# A minibinder against a stress-response A/B barrel protein

The starting design is a 75-residue minibinder that rests its third and fourth helices against a stress-response A/B barrel domain-containing protein from Ustilaginomycotina. All structures and binding effects described here are computed, not measured.

Target: MTVVHIVLFKVKAQVLENGFEEFKARLETLRDLPVVKADVKELKLGPPIWDVRSQGYNYGLYSVFESQEKLLQYREDNDHKEFMKMIILPNIDDLLAYDFEL

Starting design: GREIVRALDRGPDDPEVFRRARRFARRARREFRRRLRRGELSENAAAVLRMALEDVDDYDDDQASAAARIAARYL

The two are predicted to dock like this:
Amino acid sequence: MTVVHIVLFKVKAQVLENGFEEFKARLETLRDLPVVKADVKELKLGPPIWDVRSQGYNYGLYSVFESQEKLLQYREDNDHKEFMKMIILPNIDDLLAYDFEL
Amino acid sequence: GREIVRALDRGPDDPEVFRRARRFARRARREFRRRLRRGELSENAAAVLRMALEDVDDYDDDQASAAARIAARYL
């Protein structure tokens, strides 16, 4: 079963005001991780169209995996964990993951 | 958990705030592990808390502060 993995971020206000282009550029490097090249069938990133409707979530990630097993392997991957710790964690106030099967 | 968030919002003028955030994040990791073992966390909460807290002993001040803020929302 194909799995859609959606992550919505609450990017810190100070990052939005100063350093947001750098943050977005660093976030795009997620595509370069070996686990992403191998196992992620599609990866898209972007801001909400209407931020007043987004409950403070101000950037989003859409990704596609061929199975729940592949998503779980991705979640446990050390390069991905390092990415989350070094790039994501310092720049956000919260995130929401939402996964569903196609 | 509101007191640590308020201290962090006042900013980095108080170097003790980072020590408090680190202590809070370490306590939160213990609570996260307890709730995880008991099945008391949604899958999303567990994923967020694991990301934020798993490696807390290795964090710098910015990482520890972010971990504390996230933990305060969930725990």

On binder helix 3, N44 and V48 lie against target residues L95 to A97, and M51 touches the target's M84, L89 and L95. The binder's E54 and D55 pair with the target's K81 and K85, while its R50 sits near the like charge of target R75. Loop residue Y59 and helix 4 complete the binder's footprint over target K85, L89, D93 and D94. Each step makes replacements in the template, meaning the best binder so far.

Step 1. V48S removes a helix 3 valine that leans on target L95, and D60S removes a loop charge with no steady target contact. The variant ranks lower and has no reliable pose. Losing the nonpolar contact may matter in this arrangement, though the two effects cannot be separated. The starting design remains the template.

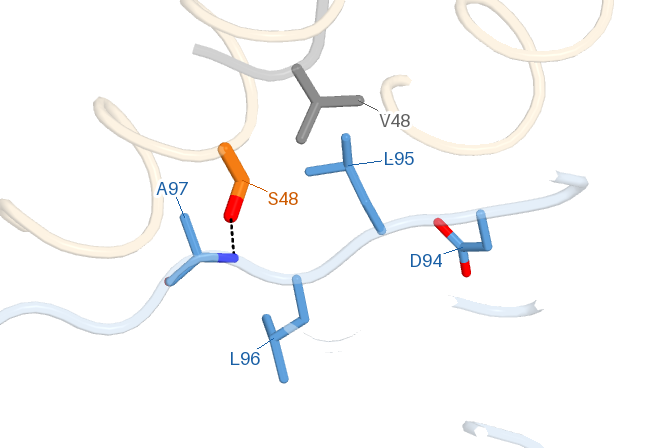
V48S beside target D94, L95, L96 and A97, with the old side chain gray, the new one orange and target residues blue. In every panel, a dashed line is a polar contact in that particular model; the text follows the consensus of the predictions, so the two can differ.

Step 2. A52V enlarges a helix 3 alanine that grazes target L89, and D60S again alters the loop. Predicted affinity rises, and this variant becomes the template. V52 only brushes target M84 and L89, and S60 finds no steady partner, but the binder shifts. Its E43 and A47 now meet target L72 and E76, and its N44 hydrogen-bonds to target R75. Binder V48 leaves target L95, and binder R73 stops packing against target D94. Since D60S also appears in step 1, the added bulk at position 52 is the likelier cause of the new seating.

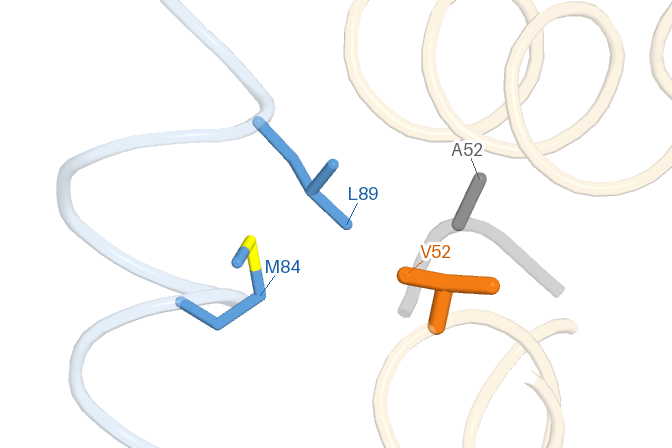
A52V beside target M84 and L89.

Step 3. On helix 4, A67W puts a large ring where alanine skims target L89. R69K replaces an arginine that hydrogen-bonds to the backbone of target D93 and lies against D94. The result is far inferior by the score, with no dependable placement. Tryptophan may crowd the helix, or lysine may fail to reproduce arginine's hydrogen-bonding geometry.

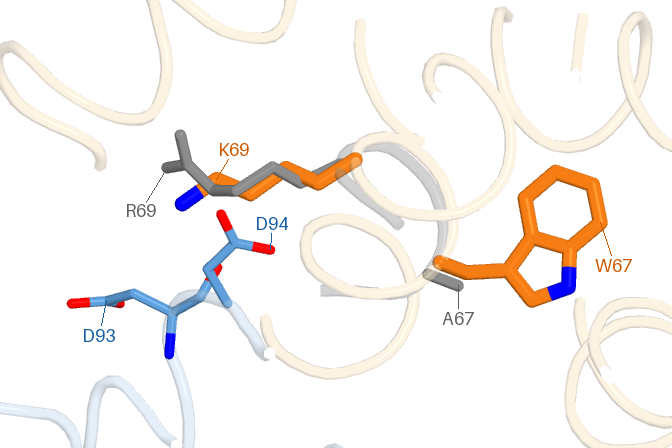
R69K and A67W near target D93 and D94, with the variant laid onto the earlier design's pose.

Step 4. R50N removes a helix 3 arginine that forms a salt bridge with target E76 and touches the like-charged K81. A66L enlarges a helix 4 alanine resting on target L89. Predicted affinity falls steeply, and the pose is uncertain. The lost salt bridge may outweigh any relief from repulsion, and leucine may not fit where a methyl group already makes contact.

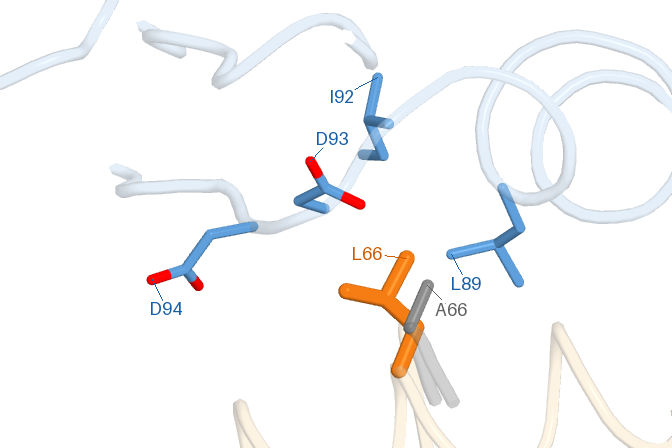
A66L among target L89, I92, D93 and D94.

Step 5. A47I adds branched bulk where helix 3 meets target R75 and E76. D62G removes a helix 4 aspartate that pairs with target K12 and touches P90. The variant ranks far lower and cannot be placed with confidence. Isoleucine could push the helices apart, while glycine gives up a charge pair and may loosen helix 4.

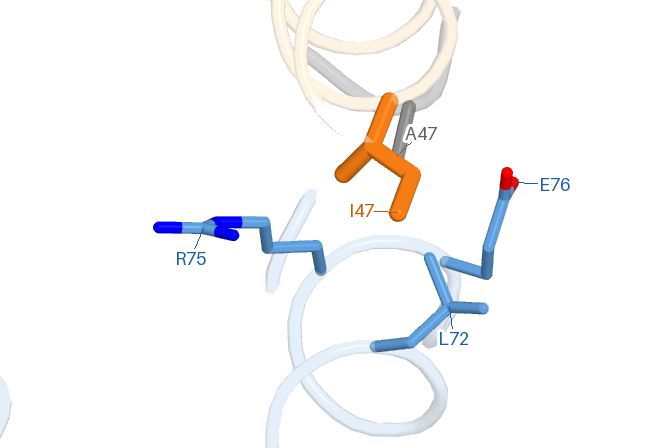
A47I near target L72, R75 and E76, with the variant superimposed on the earlier design's pose.

Step 6. Q63V replaces a helix 4 glutamine that hydrogen-bonds to the backbone of target K85 and covers L89 and P90. R69H shortens the residue reaching target D93 and D94. This design is predicted to bind much more weakly, and no clear pose emerges. Both original residues bond to the target's main chain, a role that nonpolar valine and the shorter histidine probably fill poorly.

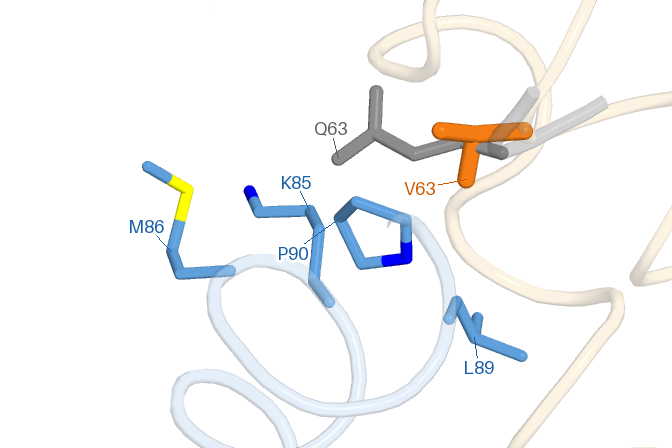
Q63V beside target K85, M86, L89 and P90.

Step 7. M51I changes the helix 3 methionine lying against target H80, K81 and M84, while A67I enlarges the alanine at the edge of target L89. The pair ranks far below the template, without a trustworthy pose. Isoleucine branches close to the backbone, so it may lack methionine's flexible reach at one site and take too much room at the other.

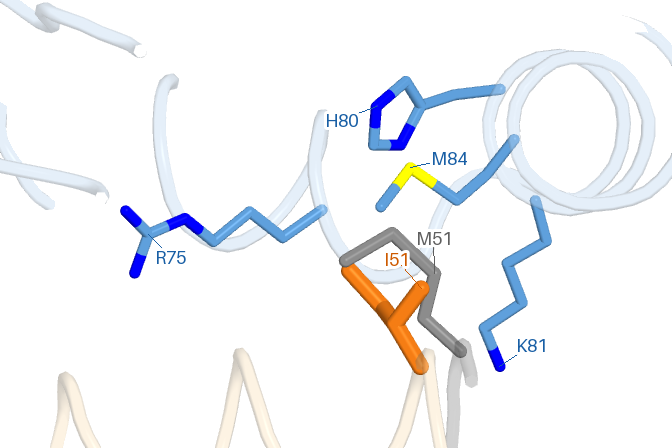
M51I among target R75, H80, K81 and M84.

Step 8. D55Y replaces a helix 3 aspartate that pairs with target K85 but lies near the acidic E82. Q63M removes the amide at the backbone of target K85. Predicted affinity drops sharply, and the binding geometry is unresolved. Both polar links to that lysine are given up, and extra nonpolar surface apparently does not compensate.

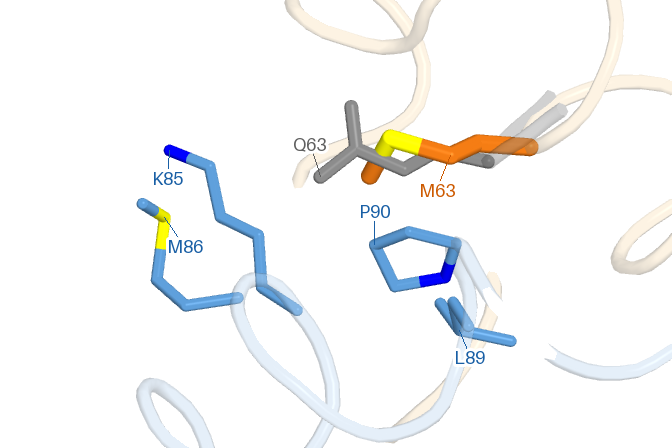
Q63M beside target K85, M86, L89 and P90.

Step 9. N44S shortens an asparagine that hydrogen-bonds to target R75. V48S, one turn along helix 3, replaces a valine that now only grazes the same arginine. The variant is far superior by the score and becomes the template. Both serines hydrogen-bond to target R75, and S44 also makes a backbone hydrogen bond with it. Binder M51 trades its contact with target K81 for one with R75. Small hydroxyl side chains plausibly give the arginine both room and partners. The contrast with V48S in step 1 may reflect the shifted pose, in which position 48 faces an arginine instead of a leucine, or the company of N44S.

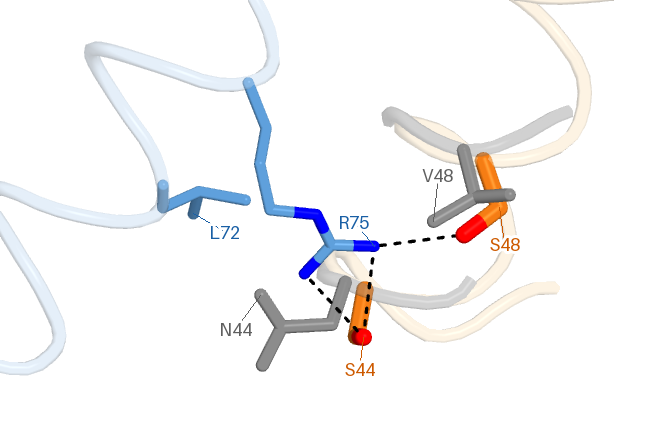
N44S and V48S beside target L72 and R75.

Step 10. S48V restores valine in place of a serine bonded to target R75, and A67V modestly enlarges the alanine near target L89. The design ranks much lower, with no reliable pose. Loss of the hydroxyl fits the reading of step 9, but every larger residue tried at binder position 67 also accompanies a large fall, so either replacement could be responsible.

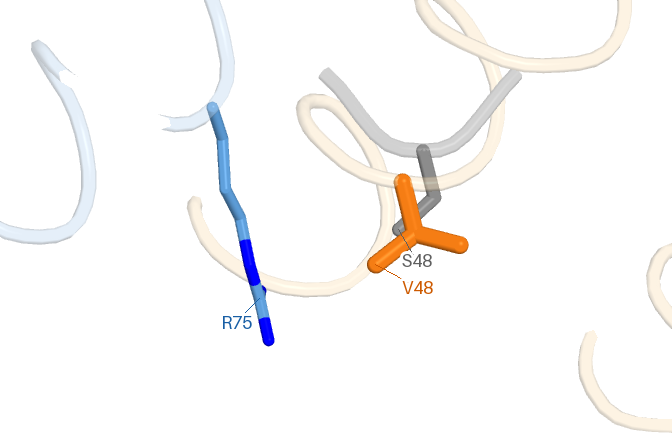
S48V beside target R75.

Step 11. S44E lengthens and charges the other serine holding target R75. Y59D removes the loop ring that covers target K85 and L89. Binding is predicted to be far weaker, and the binder has no settled position. Acids might seem suited to these basic neighbors, but glutamate may overreach the serine's close fit, and aspartate offers little to a leucine.

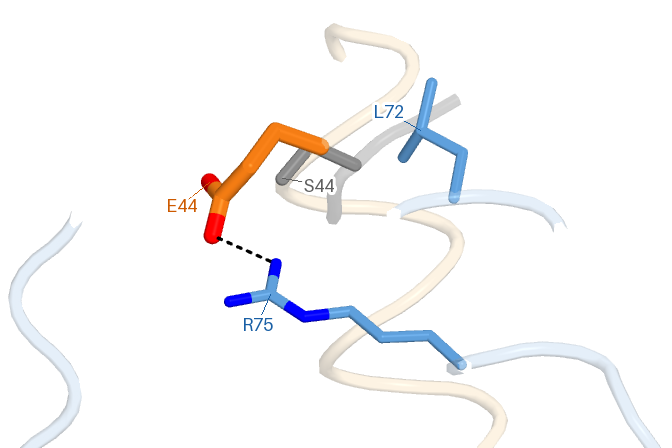
S44E beside target L72 and R75.

Step 12. A47G strips away the methyl group touching target R75 and E76, and Y59W widens the ring over target K85 and L89. By the score the variant is greatly inferior, and its placement is doubtful. Glycine may cost packing and helix stability, while tryptophan may fit the tyrosine's space badly. Together with steps 5 and 11, this suggests that both sites are sensitive to size, although neither is tested alone.

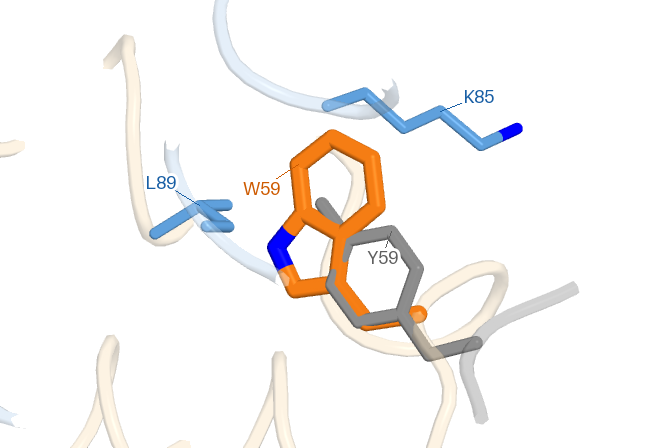
Y59W beside target K85 and L89.

Step 13. E43P replaces the helix 3 glutamate resting on target L72, and A66G removes the methyl group against target L89. Predicted affinity falls a long way, leaving no convincing pose. Proline may disturb the backbone next to binder S44, and glycine may leave a gap over the leucine.

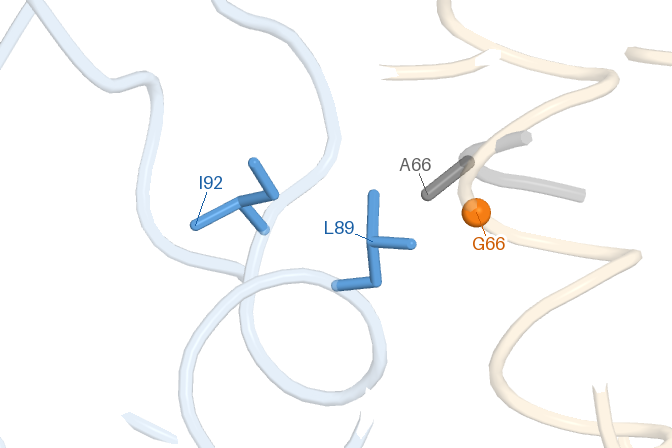
A66G beside target L89 and I92.

Step 14. R50Y exchanges the arginine paired with target E76 for an aromatic residue, and D55E lengthens the acid paired with target K85. The variant ranks far lower. Its pose shifts, with Y50 lying on target R75 and hydrogen-bonding to E76, and E55 pairing with target K81. Binder S44 and S48 bond to the backbone of target A97, and binder M51 reaches target V7. However, the binder loses the bonds from S44 to target R75 and the contact of E43 with target L72. The new contacts seem a poor exchange for the earlier arrangement.

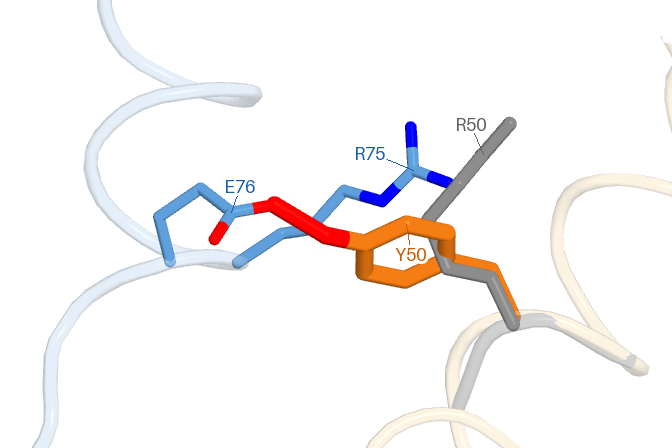
R50Y near target R75 and E76, with the old binder laid onto the new pose.

Step 15. D55L and R73H replace the binder's salt-bridge partners for target K85 and D94, on helices 3 and 4 respectively. The design is predicted to bind far more weakly and yields no credible pose. Leucine is uncharged and histidine mostly so, which probably costs both ion pairs.

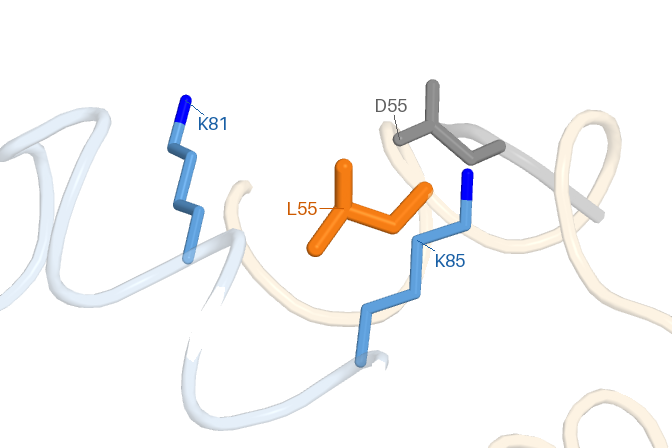
D55L beside target K81 and K85.

Step 16. V52I extends the helix 3 valine that brushes target L89, and R69V shortens the arginine lying along target D93 and D94. A large fall in predicted affinity follows. I52 has no steady target contact, and V69 still touches target D94 but loses the bond to the D93 backbone. Binder M51 and D55 also stop packing against target R75 and K85, respectively. The missing hydrogen bond and a looser fit of helix 3 may both contribute.

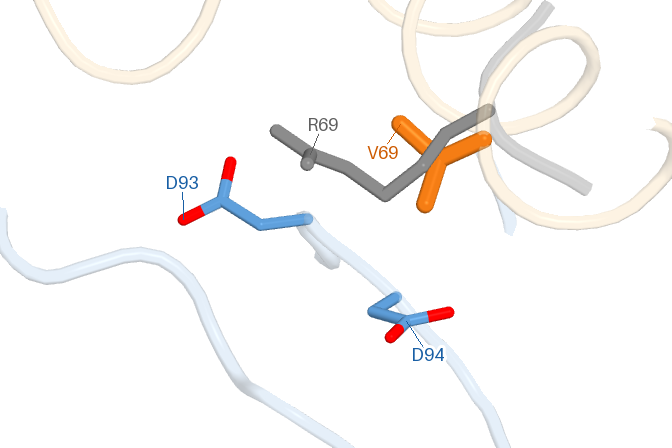
R69V beside target D93 and D94.

Step 17. M51T shortens the methionine that spans target R75, H80 and M84, and R73S removes the charge paired with target D94. The result is far inferior by the score, and its pose is undetermined. Threonine, like isoleucine before it, probably cannot match methionine's reach, and serine cannot form the salt bridge.

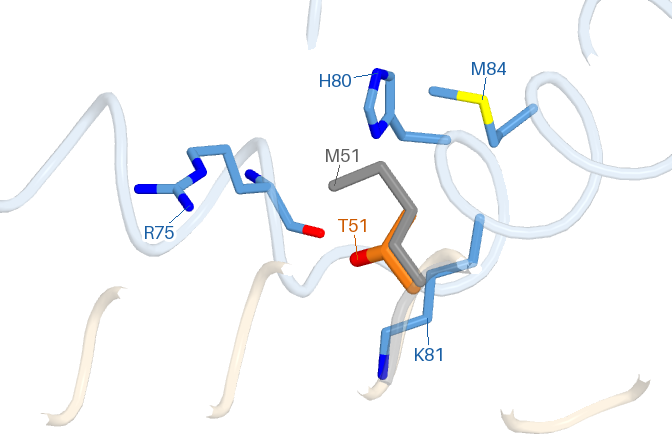
M51T among target R75, H80, K81 and M84, with the variant overlaid on the earlier design's pose.

The best design is the template from step 9, which carries N44S, V48S, A52V and D60S. It ranks far higher than the starting design, and its interface is predicted with confidence.

Final design: GREIVRALDRGPDDPEVFRRARRFARRARREFRRRLRRGELSESAAASLRMVLEDVDDYSDDQASAAARIAARYL

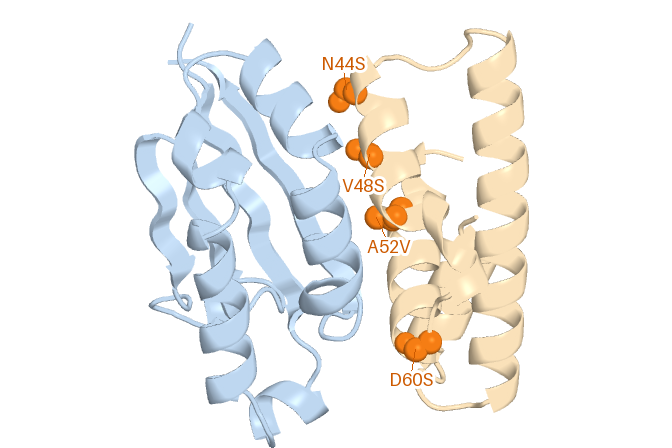
The whole final complex, with the target pale blue, the binder pale orange and the side chains that differ from the start as orange spheres.

The predictions favor a binder whose helix 3 surrounds target R75 with small residues: serines at positions 44 and 48 for hydrogen bonds, and alanine at 47 for close packing. A long, flexible methionine at 51 reaches target R75, H80 and M84, and valine at 52 appears to help set the pose. Target L89 is covered by the binder's Y59, Q63 and small A66, while binder I70 rests on target L95.

Around these contacts, the favored design matches charges. Binder R50 and R73 pair with target E76 and D94, and binder E54, D55 and D62 with target K81, K85 and K12. Long polar side chains at binder positions 63 and 69 reach the target's backbone.

Because the replacements come in pairs, preferences at single positions remain inferences. With that limit, the predictions argue against added bulk at binder positions 47, 66 and 67, glycine in the contact helices, residues branched near the backbone at 51, and replacements that give up a salt bridge or a hydrogen bond to the target's main chain.